The target is a DUF1902 domain-containing protein from Campylobacterales.

Target sequence: MPAIFTANVEESDNDTWVIRLTDTEDTRQVICKDMDDFSKQLALMSEDYGSDIEVQWSKDDDVTDEHFYELHQQMAKIKEDLDLDD

Starting nanobody, numbered sequentially along the chain: ELQLVESGGGLVQAGGSLTVSCAASGFISNFIAVGWSRQAPGKERELVAAIISPEFLYYADTVKGRFTISRDNAKNTLYLQMNSLKPEDTAMYYCLALTRNARRPDSGREKYWGQGTQVTVSG

All structures and effects on binding here are computed estimates, and none has been tested by experiment.

## Round 1: position 111

The binder's K111 hydrogen-bonds to the backbone of target D81, L82 and L84, and rests against L82. Would swapping K to M at position 111 hurt binding?

Result: Yes, it is predicted to hurt badly, and no reliable pose emerges. Methionine has similar reach but no charged amino group, so those backbone bonds probably matter greatly.

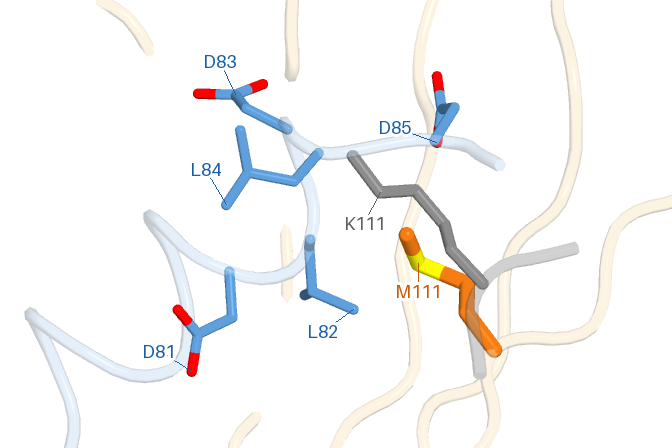
K to M at position 111, with the old side chain gray, the new one orange and target residues D81 to D85 blue. Only one of the repeated predictions is pictured each time, with dashes for its possible hydrogen bonds; the text goes by what most predictions agree on, which may be fewer bonds.

## Round 2: positions 98 and 109

The binder's L98 grazes target I78, D81 and L82, while its R109 forms salt bridges with target D36 and D81. After L to P at position 98 and R to E at position 109, does it attach better?

Result: No, it is expected to attach far less well, with no clear placement. Proline may distort the CDR3 loop, or glutamate may repel the two aspartates.

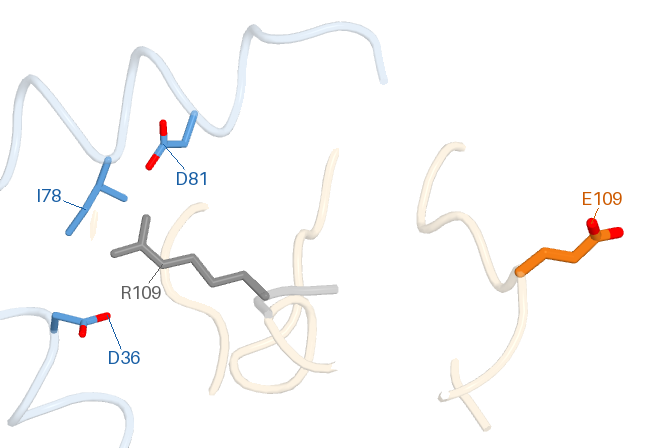
R to E at position 109, overlaid on the parent pose near target D36, I78 and D81.

## Round 3: positions 29 and 98

In CDR1, S29 hydrogen-bonds to the backbone of target I53; in CDR3, L98 skims target I78, D81 and L82. Is binding preserved, improved or reduced following S to E at position 29 and L to V at position 98?

Result: Sharply reduced, in the prediction, and the pose is uncertain. Glutamate may suit this acidic target poorly, though the shorter valine could also contribute.

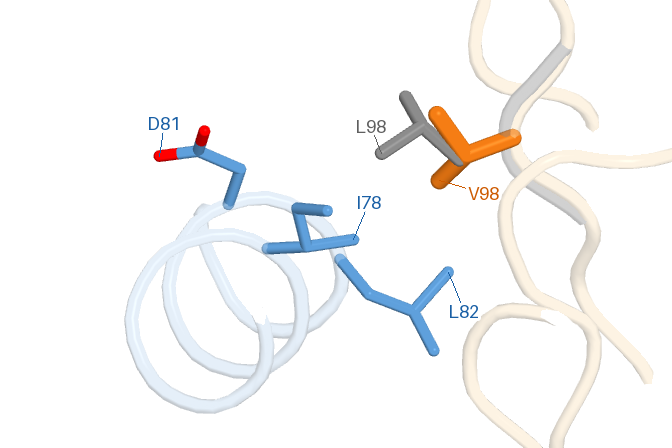
L to V at position 98, overlaid on the parent pose near target I78, D81 and L82.

## Round 4: positions 30 and 33

In CDR1, N30 lies against target S51 and I53, and A33 against target L82. Would a variant with N to Y at position 30 and A to W at position 33 bind less well than the parent sequence, the best design so far?

Result: Yes, far less well, as modelled. No dependable pose is found, perhaps because one or both rings are too large to fit.

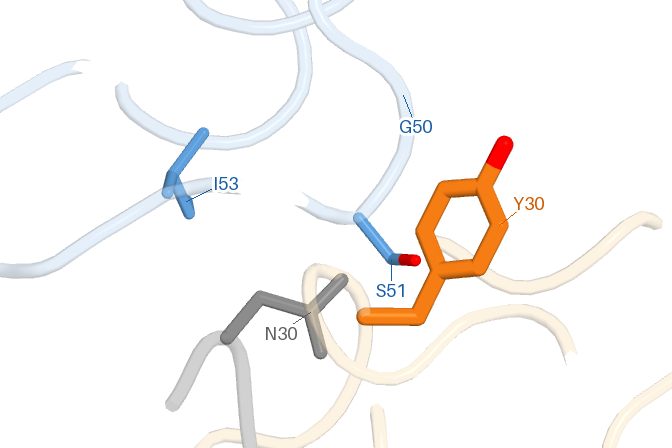
N to Y at position 30, overlaid on the parent pose near target G50, S51 and I53.

## Round 5: positions 27 and 100

The binder's F27 touches target S51 and D52. Its R100 forms a salt bridge with target D36, hydrogen-bonds to S39 and lies along K40 and A43. Would I regret ordering F to S at position 27 with R to L at position 100?

Result: Probably; predicted binding gets worse. The new contacts are unresolved, but losing either the ring or the salt bridge could explain it.

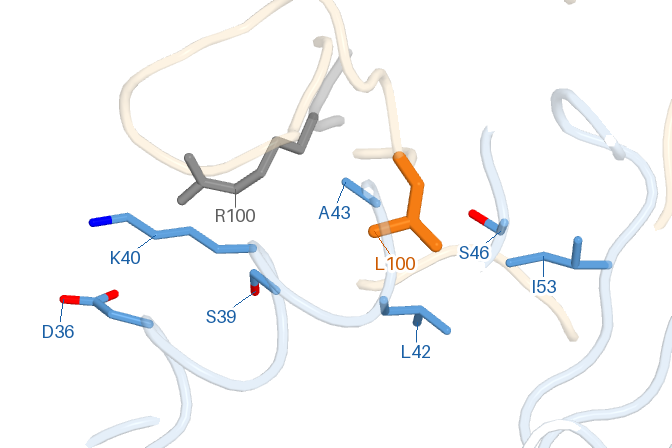
R to L at position 100, near target D36, S39, K40 and A43.

## Round 6: positions 53 and 100

In CDR2, S53 brushes target W57 and M75, while the binder's R100 bonds to target D36 and S39. What is the effect of S to L at position 53 with R to W at position 100?

Result: Unfavourable: computed binding suffers, and the pose is unsettled. Tryptophan cannot replace arginine's charge, which may matter, as may the bulkier leucine.

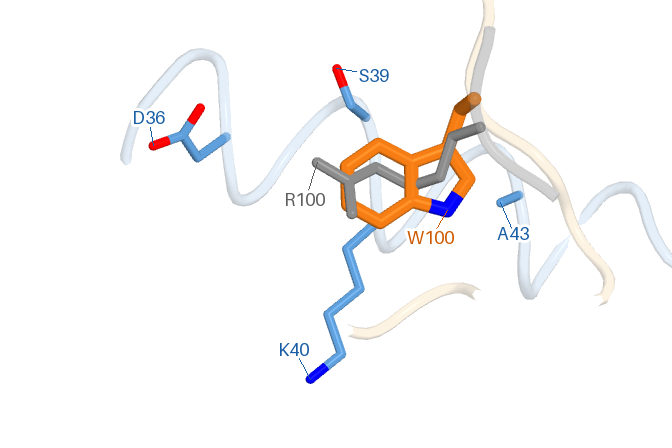
R to W at position 100, near target D36, S39, K40 and A43.

## Round 7: positions 96 and 98

In CDR3, L96 presses on target L82, which L98 only grazes. Would L to V at position 96 and L to Y at position 98 hurt how the binder sticks?

Result: Yes, the pair is predicted to hurt, leaving no trustworthy pose. Valine may fall short of target L82, or tyrosine may crowd it.

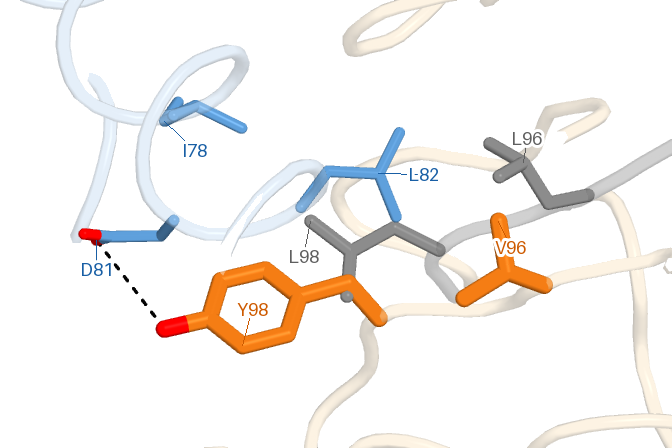
L to V at position 96 and L to Y at position 98, near target I78, D81 and L82.

## Round 8: positions 106 and 111

The binder's D106 just reaches target K40, and its K111 holds the backbone of target D81, L82 and L84. Does it attach better after D to S at position 106 and K to R at position 111?

Result: No, predicted attachment is much weaker, with no clear placement. Arginine keeps the charge, but its broad tip may fit the backbone oxygens poorly. Losing the aspartate could also count.

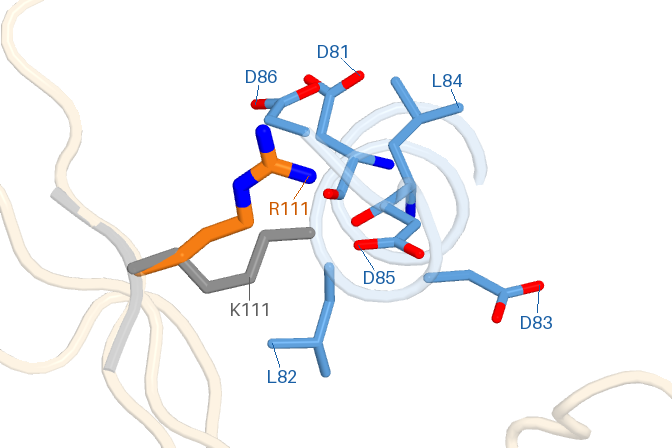
K to R at position 111, overlaid on the parent pose near target D81 to D86.

## Round 9: positions 32 and 33

In CDR1, I32 contacts target S39 and I78, and A33 meets target L82. Do I to L at position 32 and A to I at position 33 preserve, improve or reduce binding?

Result: Predicted binding is greatly reduced, and no firm pose appears. Both swaps stay hydrophobic, suggesting that shape or size is the problem.

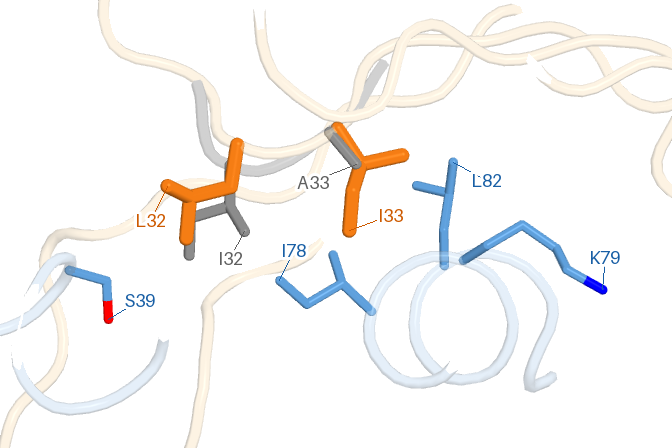
I to L at position 32 and A to I at position 33, overlaid on the parent pose near target S39, I78, K79 and L82.

## Round 10: positions 33 and 109

The binder's A33 sits against target L82, and its R109 pairs with target D36 and D81. Would A to V at position 33 with R to Y at position 109 bind less well than the parent sequence?

Result: Yes, it is expected to bind far less well, and its contacts are uncertain. Every variant enlarging position 33 has fared badly, hinting at tight space, though each carries a second swap.

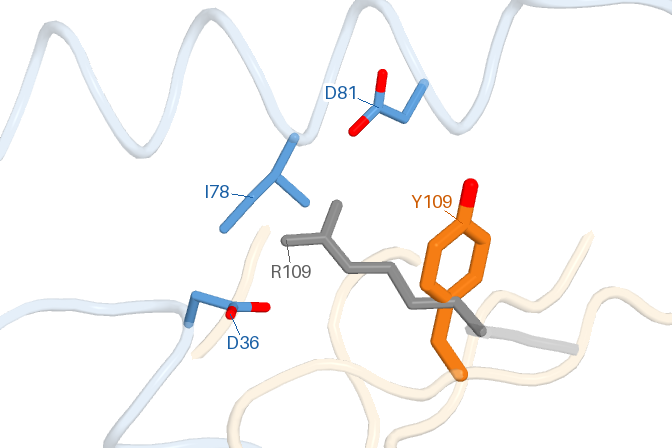
R to Y at position 109, overlaid on the parent pose near target D36, I78 and D81.

## Round 11: positions 34 and 97

The binder's V34 and A97 make only glancing contact with target L82. Would I regret ordering V to Y at position 34 with A to Y at position 97?

Result: Not really; predicted binding is about unchanged, and the starting design remains the parent sequence. Y34 still grazes target L82 and Y97 makes no lasting contact, so both probably point away from the interface.

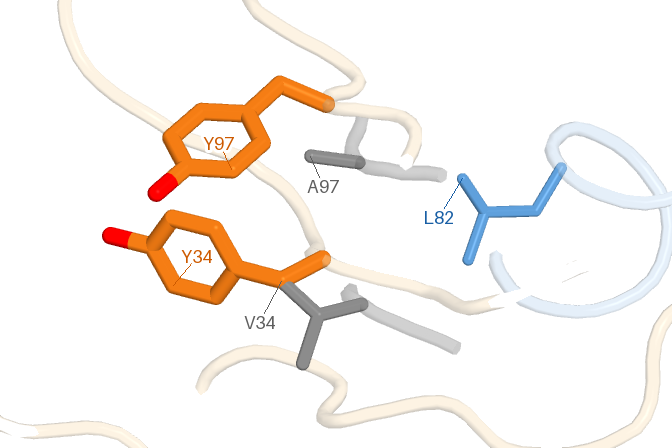
V to Y at position 34 and A to Y at position 97, with target L82.

## Round 12: positions 53 and 111

The binder's S53 lightly touches target W57 and M75, and its K111 bonds to the backbone around target L82. How do S to F at position 53 and K to W at position 111 affect binding?

Result: Very unfavourably, in the prediction, with no convincing pose. Losing the lysine may be enough, as in round 1, though phenylalanine could add crowding.

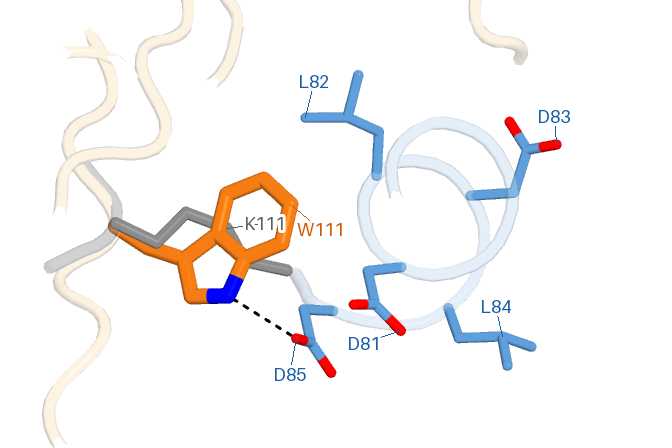
K to W at position 111, near target D81 to D85.

## Round 13: positions 34 and 109

The binder's V34 skims target L82, and its R109 forms salt bridges with target D36 and D81. Would V to I at position 34 and R to F at position 109 hurt binding?

Result: No, they are predicted to help, and both join the parent sequence. F109 settles against target I78, while I34 still only skims L82. The binder also gains contacts from S29, I32 and L98 to target I53, F38 and D81, respectively. Hydrophobic packing may repay the lost salt bridges, although neither swap is tested alone. The similar ring in round 10 may have been undone by its hydroxyl or the accompanying valine.

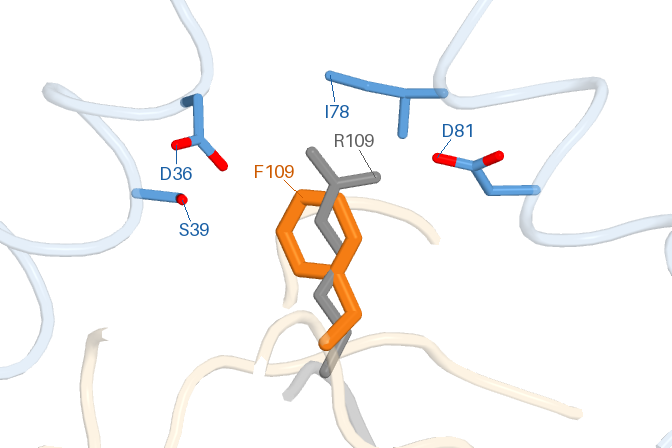
R to F at position 109, near target D36, S39, I78 and D81.

## Round 14: positions 52 and 98

The binder's I52 rests on target M75, I78 and K79, and its L98 now on target D81 and L82. After I to E at position 52 and L to W at position 98, does it attach better?

Result: No, it is modelled to attach less well, and in a different pose. E52 hydrogen-bonds to target H72 and touches W57 and M75, while W98 bonds to the backbone of target M75. The added charge or bulk probably disrupts the original hydrophobic fit.

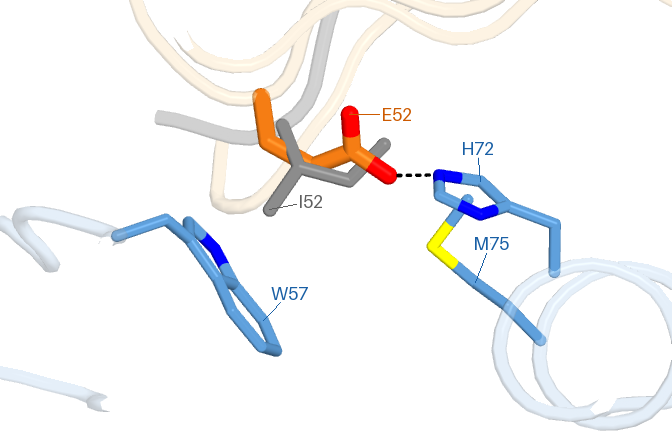
I to E at position 52, with the parent overlaid on the new pose near target W57, H72 and M75.

## Round 15: position 54

In CDR2, P54 leans on target W57. Is binding preserved, improved or reduced following P to M at position 54?

Result: Improved, by prediction, and the swap is kept. M54 reaches I53 and V55 on the target's strand. The binder's S53 and E55 now lie against target W57, with S53 adding a backbone hydrogen bond, while F27 and S29 each lose a contact. Methionine probably supplies hydrophobic reach, and removing proline may free the loop to follow the strand.

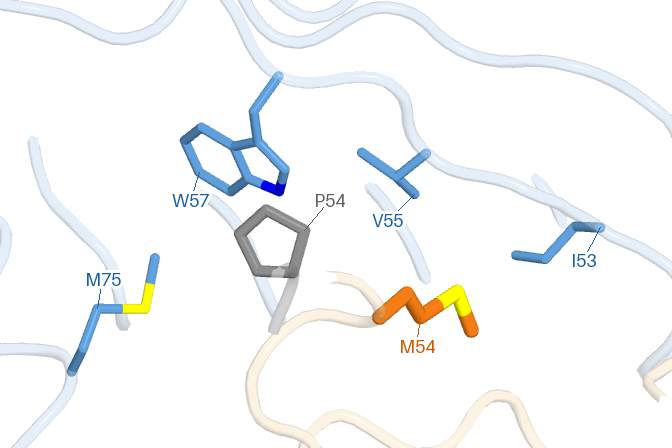
P to M at position 54, near target I53, V55, W57 and M75.

## Round 16: positions 102 and 103

In CDR3, A102 sits on target A43, L44 and E47, and R103 just brushes that glutamate. Would A to V at position 102 with R to L at position 103 bind less well than the parent sequence?

Result: No, it is expected to bind better, and both swaps carry forward. V102 meets the same helix residues, while L103 has no stable contact. Elsewhere, the binder's I28 and N30 engage target G50, and its N73 hydrogen-bonds to target S51. Valine may cover the helix more fully, but either swap could be responsible.

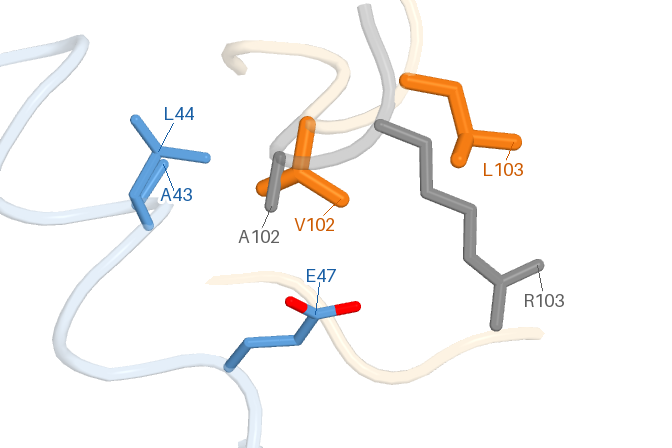
A to V at position 102 and R to L at position 103, with target A43, L44 and E47.

## Round 17: positions 32 and 111

The binder's I32 nestles among target F38, S39 and I78, and its K111 bonds to the backbone of target D81, L82 and L84. Would I regret ordering I to H at position 32 with K to Y at position 111?

Result: Probably; computed binding gets much worse. H32 loses touch with target F38, and Y111 keeps the bonds to target L82 and L84 but not D81. Poorer hydrophobic packing and the missing charge are both plausible causes.

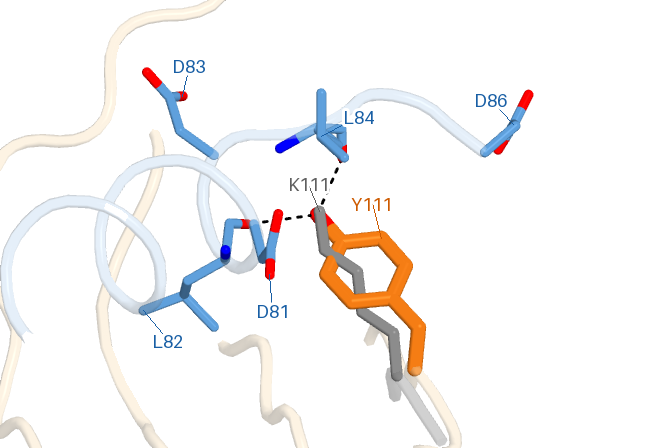
K to Y at position 111, near target D81, L82 and L84.

## Round 18: position 53

The binder's S53 lies against target W57 and makes a backbone hydrogen bond to it. What is the effect of S to Y at position 53?

Result: Strongly unfavourable: predicted binding suffers. Y53 contacts target M35, F38, S39, M75 and I78 but gives up W57, and CDR1 loses contacts with target S46, G50 and S51. The ring seems to wedge between the helices at the expense of the surrounding fit.

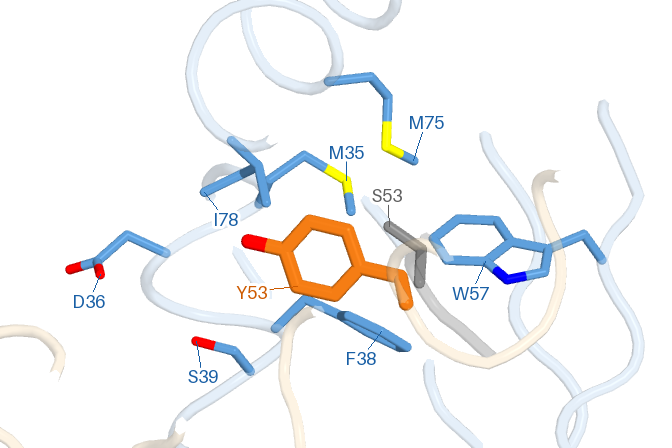
S to Y at position 53, near target M35, F38, S39, W57, M75 and I78.

## Round 19: positions 53 and 55

The binder's S53 and E55 both touch and hydrogen-bond to target W57. Would S to H at position 53 and E to P at position 55 hurt binding?

Result: Yes, they are predicted to hurt greatly. H53 keeps the backbone bond, reaches target M35 and F38, and hydrogen-bonds to S39. However, P55 hardly meets target W57, and CDR1 loses contacts with target G50, S51 and I53. Bulk at position 53 may again shift the fit, or proline may cost too much contact with the strand.

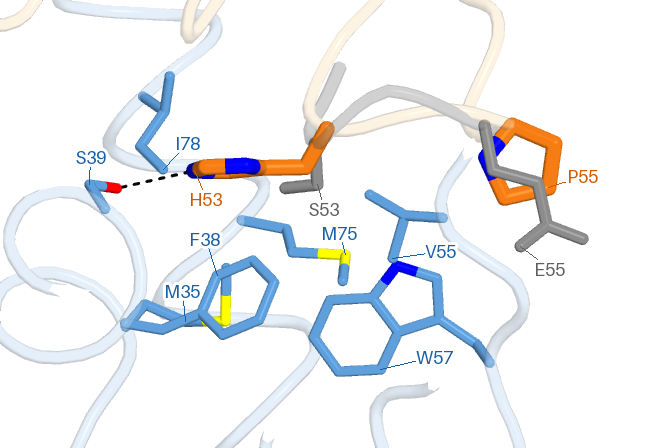
S to H at position 53 and E to P at position 55, near target M35, F38, S39 and W57.

## Which design comes out best?

The round 16 design does, with predicted binding far better than the start. It carries V to I at position 34, P to M at position 54, A to V at position 102, R to L at position 103 and R to F at position 109.

Final sequence: ELQLVESGGGLVQAGGSLTVSCAASGFISNFIAIGWSRQAPGKERELVAAIISMEFLYYADTVKGRFTISRDNAKNTLYLQMNSLKPEDTAMYYCLALTRNVLRPDSGFEKYWGQGTQVTVSG

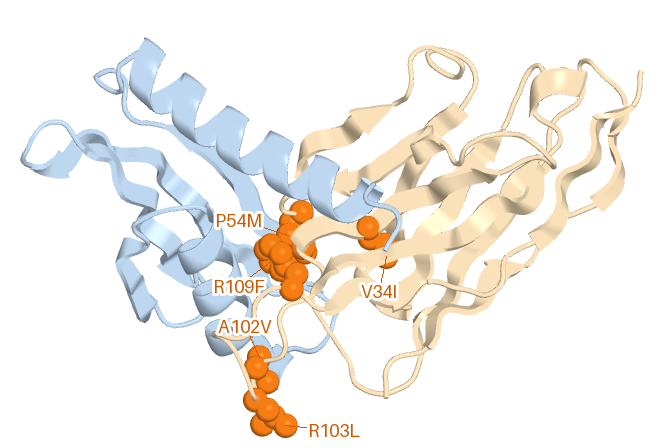
The final complex, with the target pale blue, the binder pale orange and side chains that differ from the start as orange spheres.

## What does this target want from a binder?

The predictions favour hydrophobic contacts held between a few polar anchors. Single swaps give the clearest evidence: lysine at binder position 111 for the backbone of target D81, L82 and L84, a small serine at 53 beside target W57, and methionine at 54 for target I53 and V55.

Paired swaps more tentatively support phenylalanine at 109 and isoleucines at 32 and 52 around target I78, and alanine at 33 with leucines at 96 and 98 around target L82. They also favour arginine at 100 for target D36 and valine at 102 on the same helix.

The predictions argue against replacing the binder's K111, even with arginine, enlarging positions 33 or 53, or putting glutamate at 29, 52 or 109. A larger side chain that touches more of the target can still lower predicted binding when neighbouring contacts are lost.